Minibinder against the CoA-binding protein: mutations at the interface, one mutant at a time

Target, CoA-binding protein (Terrabacteria group), possibly one domain of it: MTRTLSRDFTALFAPRSVAVIGASNDHRKYGNWLSAQALRMTGERQVHLVNKRGESVLGQVPLRSLSDLNEAIDLAVITVPVNAFEDAVDDALAAGAGAIVGVTAGFAELGPDGKAIQDRLVRKIRDAGAMLLGPNCLGISDSTTQLTLASNPLPAGRVS
Starting minibinder, 63 residues: MITAAEAYDLALDAARRRADRGESDPLTATQGGDSVTVALSGRRADHTFVDMDLLEEFIERLQ

Structure prediction before any mutation:
Amino acid sequence: MTRTLSRDFTALFAPRSVAVIGASNDHRKYGNWLSAQALRMTGERQVHLVNKRGESVLGQVPLRSLSDLNEAIDLAVITVPVNAFEDAVDDALAAGAGAIVGVTAGFAELGPDGKAIQDRLVRKIRDAGAMLLGPNCLGISDSTTQLTLASNPLPAGRVS
Amino acid sequence: MITAAEAYDLALDAARRRADRGESDPLTATQGGDSVTVALSGRRADHTFVDMDLLEEFIERLQ
């Protein structure tokens, strides 16, 4: 049986819609920085903030879950704690995400148990036909599509 | 699925081919244990792959 290399990277680098799962008002959390970056892209794409507690984030009322949408998403950026990560993956996949970027740390870099969980999640995402970047990464950007969702607490470039 | 080391070697070969073609957006790659991070400098942030089949697909599309 021959494996076919056929996945389209559009959902990852040129998404029409993006969800930030783990959106937060806590300035020390990646969910705050990522939500702020996502809201700057509403001129280019649809943006959804997701916070299962339903707390207002940067003046926006978030979804508690992507199941509250009646439309598909392309890209989910996930920054929830490690113990909530698989639930967030399941939410994104159920919403039709073609791409997931996992900012969350605490998987393979911590040893074999974390590696086993990560490998299972990779398989789950791939079996659903979706793409995974990360976990334990800084995010994603592409300047040619005005996509900037990187875990950087500073605005851009060098700051003194 | 190919190993991270095998995928890293593929990414280095792709980087060399892009440089030889004079591509304006050099590719770089770093291996971090069982992950590989690639970047197309000037355009995209570093992208960390733990799915090595996906990284291979990404590299093939850059040819």

The site on the target is mixed. Phe9, Phe13, Met131, Leu133 and Ile140 offer greasy surface, Arg7, Lys115 and Arg126 carry positive charge, and Asp142 carries negative charge. The stretches around Gly134 and Ser141 to Ser143 also offer backbone for hydrogen bonds. The starting binder meets this site with a loop around Asp34, a segment from Arg43 to Asp51, and one face of the helix from Asp53 to Arg61. All structures and binding outcomes here are computed estimates, and only experiments could confirm them. Each mutant is compared with the reference, meaning the best design so far, which at first is the starting binder.

The first mutant carries D46V. Asp46 sits in a binder loop and only just reaches the target, near Gly139. D46V is predicted to yield a binder that grips the target more firmly than the reference, and it becomes the new reference. Val46 still makes only light contact, now near Gly139, Ile140 and Ser141, while the binder's Arg43 newly rests against Asp142. A greasy side chain probably suits the neighborhood of Ile140 better than a charged one.

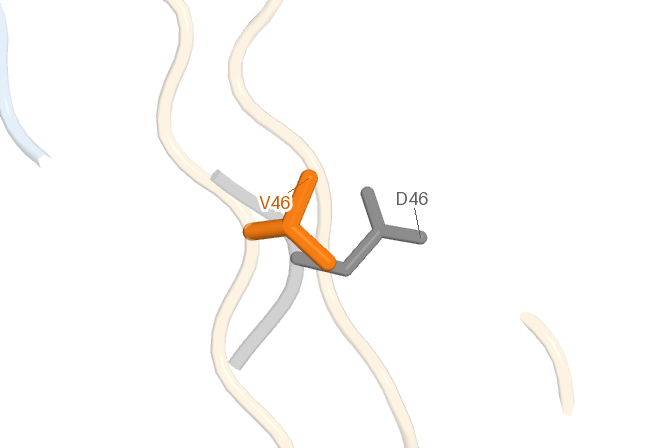
Close-up of D46V, old side chain in gray and new one in orange, with no target residue (these would be blue) close enough to be drawn. These views use one predicted model apiece and draw its polar contacts as dashes; the text follows the consensus of the predictions, so the two can differ.

The next mutant combines L54F and F58L, both on the binder's second helix. In the reference, Leu54 lies against the target's Arg7, Phe9 and Met131, and Phe58 against Phe9 and Phe13. With L54F and F58L together, the binder likely ranks far below the reference, which stays as it was. Phe54 touches more of the target, adding Leu12 and Leu132, and Leu58 keeps both phenylalanines. The extra contact evidently doesn't pay; swapping a large aromatic and a smaller side chain may upset the fit, but the pair can't be separated.

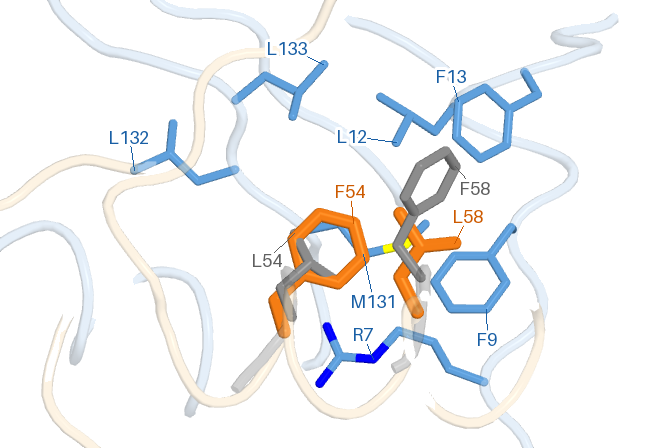
Close-up of L54F and F58L, with target residues Arg7, Phe9, Leu12, Phe13, Met131, Leu132 and Leu133.

R43N changes a loop residue of the binder. Arg43 lies against the target's Asp142 and hydrogen-bonds to Ser143 through its backbone. If R43N were made, binding would probably be badly compromised, so the reference is kept. Asn43 holds no lasting contact with the target, and the binder's His47 also loses Ile140. Asn is shorter and uncharged, so it likely can't replace Arg beside an acidic residue.

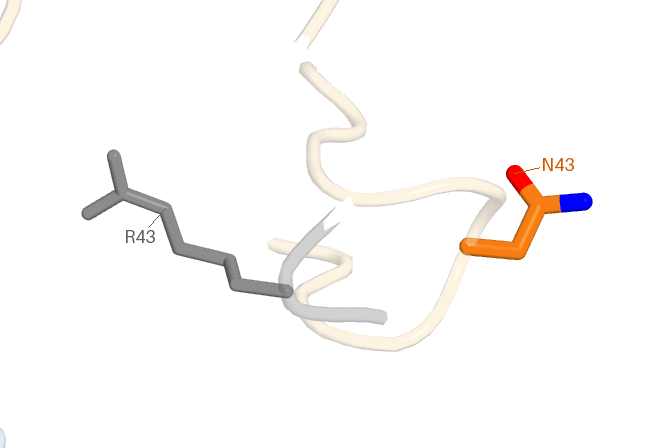
Close-up of R43N, the old binder laid onto the new pose, with no target residue close enough to be drawn.

The following mutant pairs V50R with L54V. Val50, in a loop, packs against the target's Gln118 and Gly134, and Leu54 against Arg7, Phe9 and Met131. The V50R and L54V variant is predicted to bind the target much worse, and the reference stands. Arg50 keeps its neighbors, adds Pro135 and hydrogen-bonds through its side chain to that residue's backbone. Val54, however, loses Arg7, and the binder's Glu57 loses its salt bridge with the same arginine. The smaller Val54 may fill the site less well, though either mutation could be to blame.

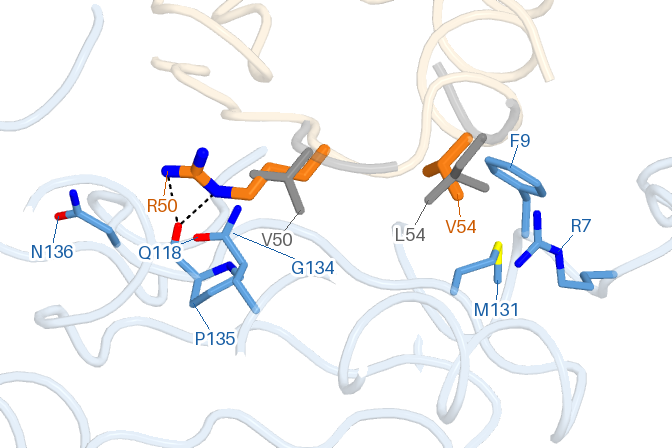
Close-up of V50R and L54V, with target residues Arg7, Phe9, Gln118, Met131, Gly134, Pro135 and Asn136.

D51L replaces a charged loop residue. Asp51 forms salt bridges with the target's Arg7 and Arg126 and rests on Val122. With D51L in place, predicted binding falls steeply, and the reference does not change. The model finds no dependable placement for this mutant, so its new contacts can't be read. The likely reason is charge: leucine cannot pair with two arginines.

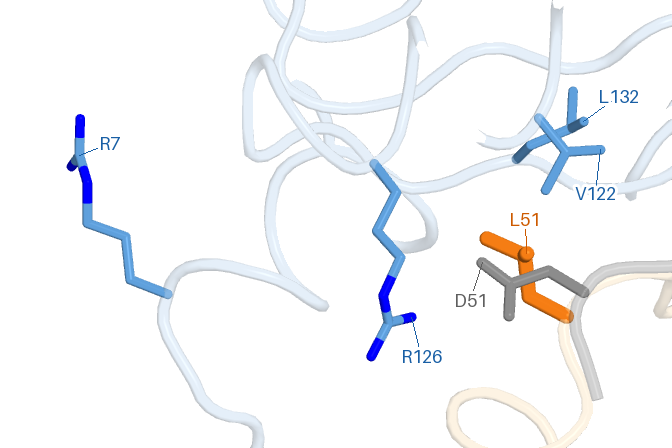
Close-up of D51L, with target residues Arg7, Val122, Arg126 and Leu132.

R61A trims a long side chain near the end of the binder's second helix, where Arg61 lies against the target's Phe9. R61A is predicted to yield a binder that holds the target more firmly than the reference, and it is carried forward. Ala61 still touches Phe9, while Asp51 loses its salt bridge with Arg7 but keeps the one with Arg126. These contacts don't explain the gain.

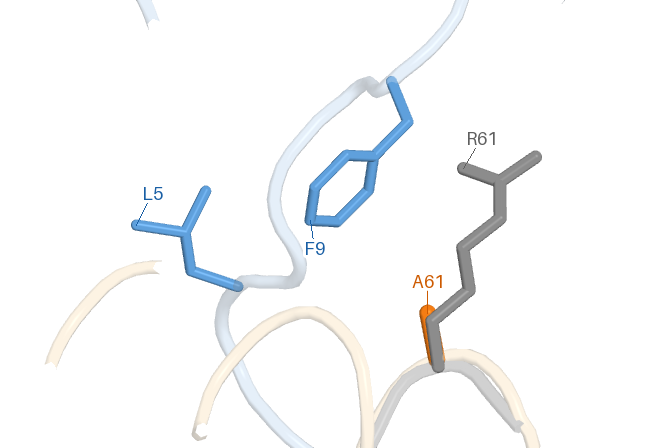
Close-up of R61A, with target residues Leu5 and Phe9.

Another double mutant carries F49L and E57S. Phe49, on a binder strand, packs against the target's Leu133; Glu57, on the helix, packs against Arg7 and forms a salt bridge with it. With F49L and E57S, the binder likely ranks far below the reference, which remains in place. No trustworthy docked arrangement emerges, so the contacts of Leu49 and Ser57 are unknown. Ser57 has no charge to offer Arg7, which may matter, but the share of each mutation is unclear.

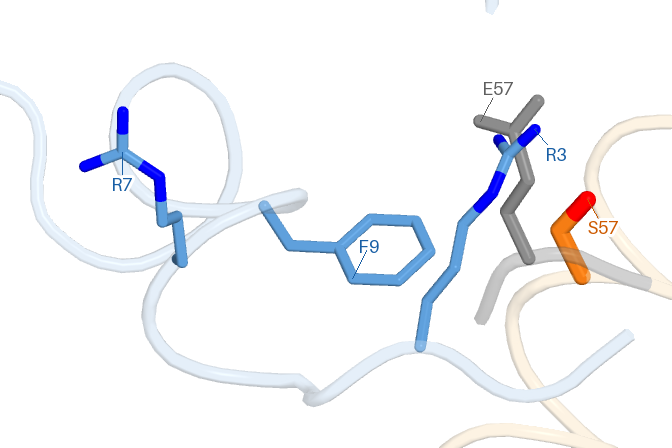
Close-up of E57S, with target residues Arg3, Arg7 and Phe9.

F49E and D51I come together in the next mutant. Phe49 again covers the target's Leu133, and Asp51 rests on Val122 and forms a salt bridge with Arg126. If F49E and D51I were made, binding would probably be severely compromised, and the reference is retained. Once more the model can't settle where the binder sits. The pair puts a charge where Leu133 had a greasy partner and removes one where Arg126 had an acidic partner, a plausible double mismatch.

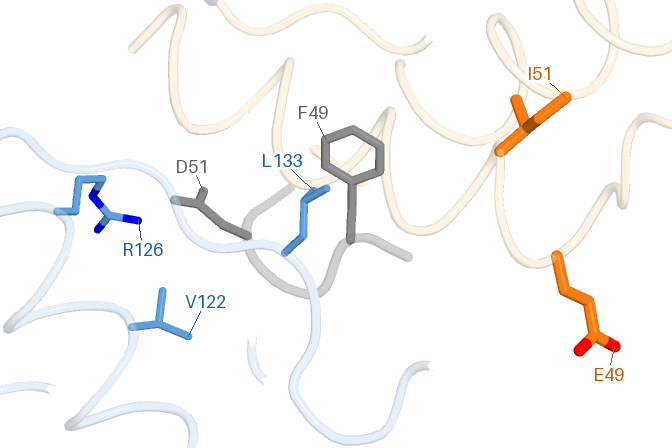
Close-up of D51I and F49E, the variant laid onto the earlier design's pose, with target residues Val122, Arg126 and Leu133.

D34E and A61M touch two separate spots. Asp34, in a loop, packs on the target's Lys115, and Ala61 sits against Phe9. The D34E and A61M variant is predicted to bind the target worse, so neither mutation is kept. Glu34 still lies on Lys115, Met61 still lies on Phe9, and the binder's Arg43 even gains a salt bridge with Asp142. Nothing in these contacts accounts for the loss.

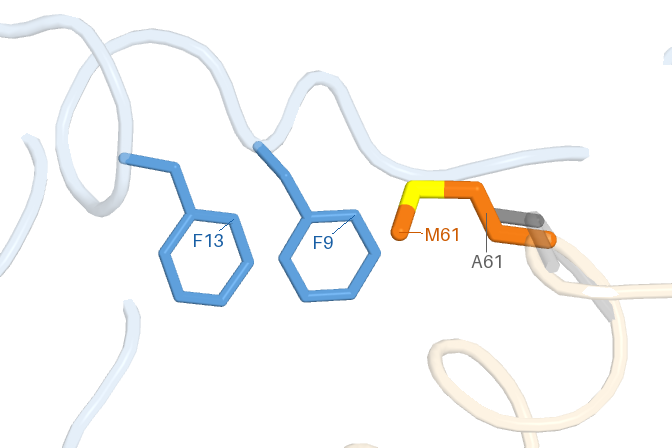
Close-up of A61M, with target residues Phe9 and Phe13.

G32R lies on the binder's first strand, where Gly32 has no lasting contact with the target. With G32R in place, predicted binding stays about level, and the reference is left alone. Arg32 finds no steady partner either, which fits a position outside the working interface.

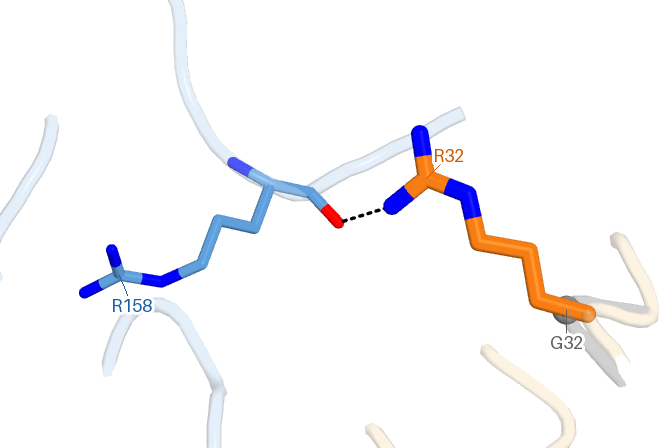
Close-up of G32R, with target residue Arg158.

R43M and A61L are tried together. Arg43 lies on the target's Asp142 and pairs with Ser143 through its backbone; Ala61 touches Phe9. R43M and A61L are predicted to yield a binder that grips the target far less firmly than the reference, which is kept. Met43 still touches Asp142, but its backbone now hydrogen-bonds to Ser141 instead of Ser143. Leu61 adds Leu5, and Asp51 and Asp53 gain salt bridges with Arg7 and Arg126. These gains don't compensate, perhaps because methionine brings no positive charge to Asp142, though Leu61 may share the blame.

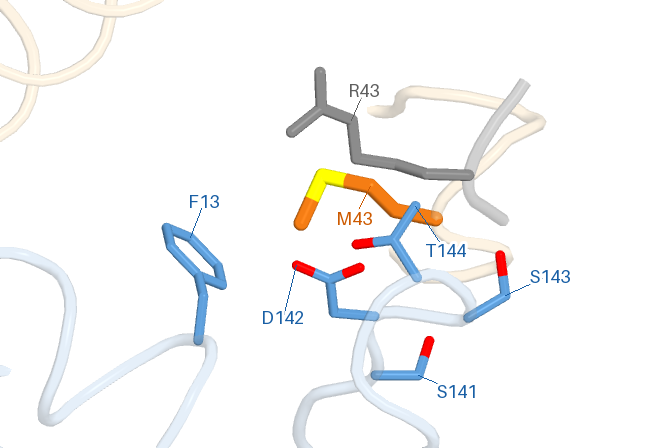
Close-up of R43M, with target residues Phe13, Ser141, Asp142, Ser143 and Thr144.

H47L and F58Y form another pair. His47, on a binder strand, sits among the target's Phe13, Leu133 and Ile140, while Phe58 on the helix packs on Phe9 and Phe13. With H47L and F58Y, the binder likely ranks above the reference, and both mutations are carried forward. Leu47 and Tyr58 keep all the neighbors of the residues they replace. Nearby, Arg43 gains a salt bridge with Asp142 and a hydrogen bond to Thr144. Leucine is greasier than histidine and probably suits that pocket, while tyrosine stays aromatic; their separate contributions are unknown.

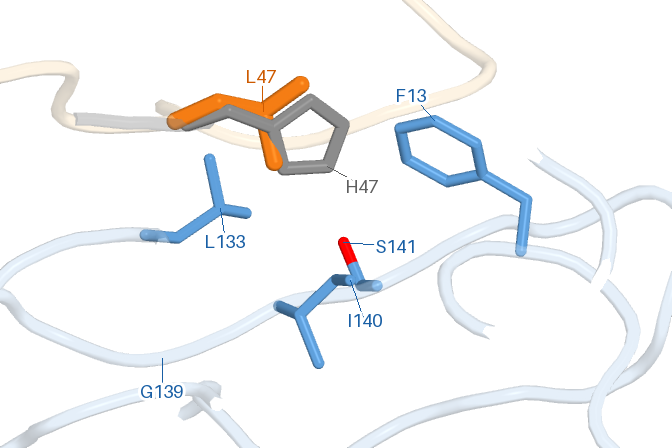
Close-up of H47L, with target residues Phe13, Leu133, Gly139, Ile140 and Ser141.

R43H returns to the loop. In the current reference, Arg43 has its salt bridge with the target's Asp142, a backbone pairing with Ser143, and both packing and a hydrogen bond at Thr144. If R43H were made, binding would probably be compromised, so Arg43 stays. His43 keeps the backbone pairing and the packing on Thr144 but loses the salt bridge and the other hydrogen bond. Histidine is shorter and less reliably charged, which likely costs it Asp142.

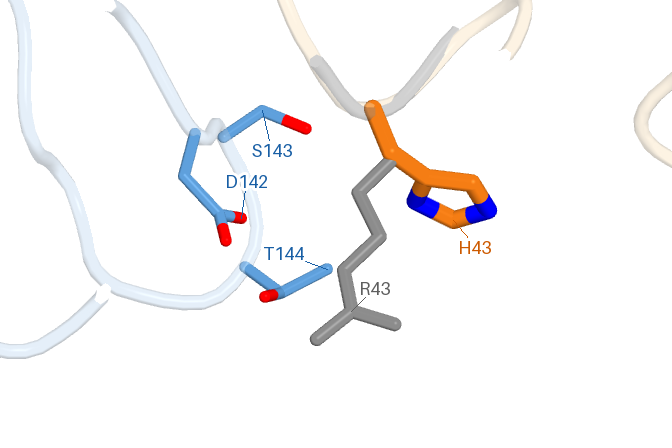
Close-up of R43H, with target residues Asp142, Ser143 and Thr144.

E57D keeps the charge but shortens the side chain. Glu57 packs on the target's Arg7 and forms salt bridges with both Arg7 and Arg126. The E57D variant is predicted to bind the target worse, and the reference holds. Asp57 only grazes Ser6 and Phe9, and both salt bridges are gone. The shorter acid probably falls short of the arginines.

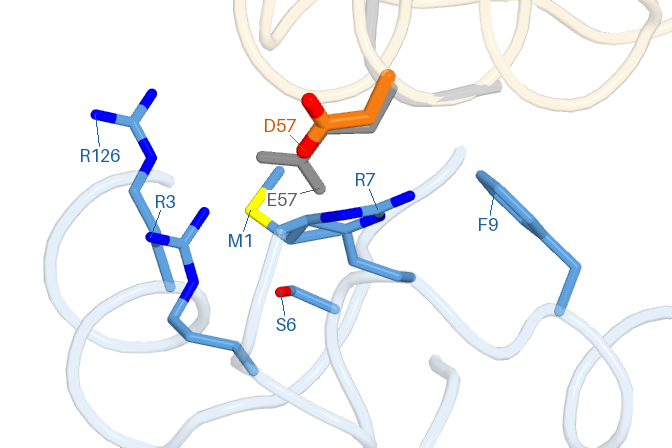
Close-up of E57D, with target residues Met1, Arg3, Ser6, Arg7, Phe9 and Arg126.

T48A alters a strand residue. Thr48 pairs with the target's Gly134 backbone to backbone and packs on Cys137. With T48A in place, predicted binding drops sharply, and the mutation is not kept. The binder shifts on the target: Ala48 has only a faint contact with Asn136, and Arg43 and Arg44 lose packing on Thr144, Phe13 and Asp142. The smaller alanine probably leaves Cys137 without a partner.

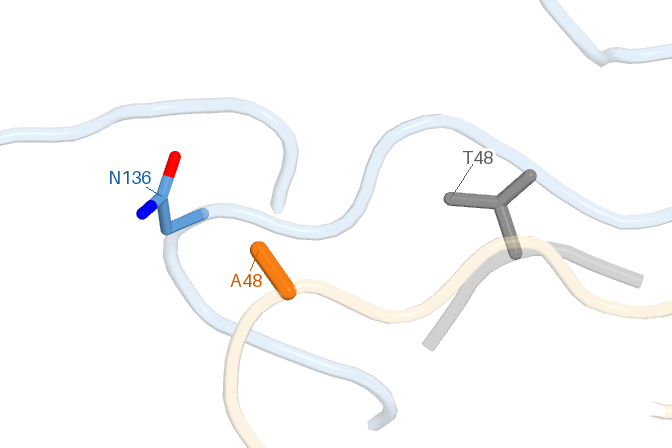
Close-up of T48A, the old binder laid onto the new pose, with target residue Asn136.

D34N and A61R are made together. Asp34 packs on the target's Lys115, and Ala61 on Phe9. D34N and A61R are predicted to yield a binder that grips the target much less firmly than the reference, which is unchanged. Asn34 stays on Lys115, and Arg61 keeps Phe9 and hydrogen-bonds through its side chain to the backbone of Arg7. Still, the binder shifts, and Gly42 loses its backbone hydrogen bond to Ser143. Less negative charge near Lys115 and more positive charge near Arg7 may both be unhelpful, but the two can't be told apart.

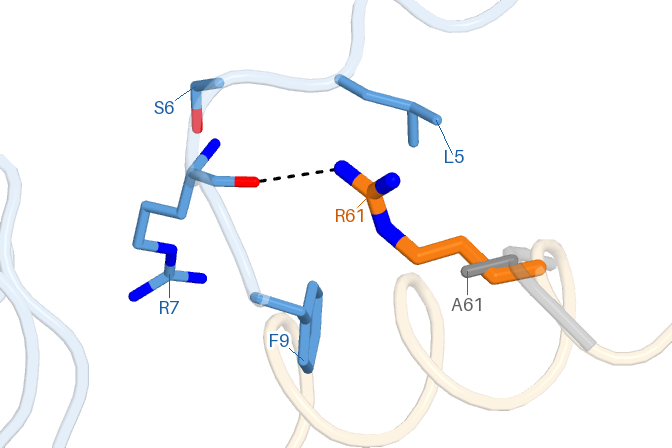
Close-up of A61R, with target residues Leu5, Ser6, Arg7 and Phe9.

V50I adds a single carbon to the loop residue that packs on the target's Gln118 and Gly134. With V50I, the binder likely ranks far below the reference, so Val50 stays. The binder shifts again, and Ile50 has no lasting contact. Gly42 loses its hydrogen bond to Ser143, and Arg43 loses the one to Thr144; Glu60 does pick up Arg3. There may simply be little room here for a larger side chain.

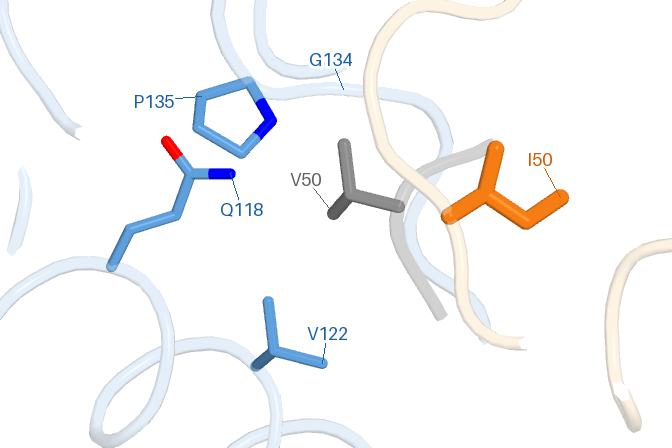
Close-up of V50I, with target residues Gln118, Val122, Gly134 and Pro135.

The best design is therefore the reference carrying D46V, R61A, H47L and F58Y, predicted to bind far better than the start.

Final minibinder: MITAAEAYDLALDAARRRADRGESDPLTATQGGDSVTVALSGRRAVLTFVDMDLLEEYIEALQ

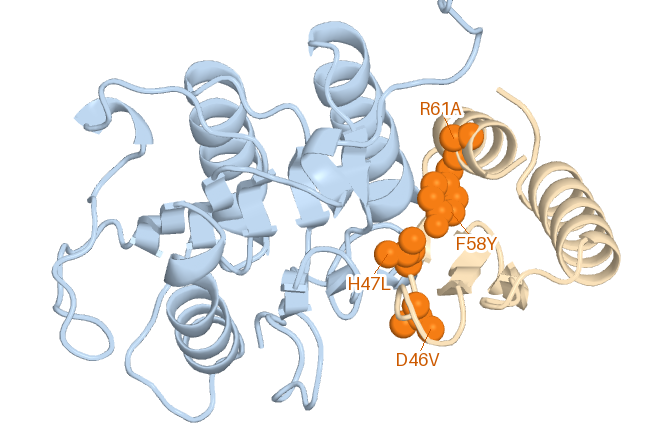
The whole final complex, with the target in pale blue, the binder in pale orange, and the side chains that differ from the start as orange spheres.

For this target, the predictions favor a binder that matches charge at the edges and keeps its greasy contacts well fitted. Position 43 wants arginine for Asp142: Asn and His both lose on their own, and Met loses in a pair. Positions 51 and 57 want acids facing Arg7 and Arg126. Leucine at 51 fails alone, and at 57 even aspartate is too short a substitute for glutamate. Position 48 wants threonine and position 50 valine, since a small change at either is costly.

Other lessons are less certain because mutations came together. Leucine at 47 and tyrosine at 58 do well as a pair among Phe9, Phe13, Leu133 and Ile140. Phenylalanine at 49 and leucine at 54 look worth keeping, as every mutant that changes them does far worse. Position 61 seems to prefer a small alanine: it beats arginine directly, and mutants with Met, Leu or Arg there all lose, though always with a second mutation. Aspartate at 34 is likewise the safer choice near Lys115. Valine at 46 is favored over aspartate, while position 32 appears not to matter much. What to avoid, on these predictions, is losing the charges that face Arg7, Arg126 and Asp142, or counting added contacts as a gain when the overall fit suffers.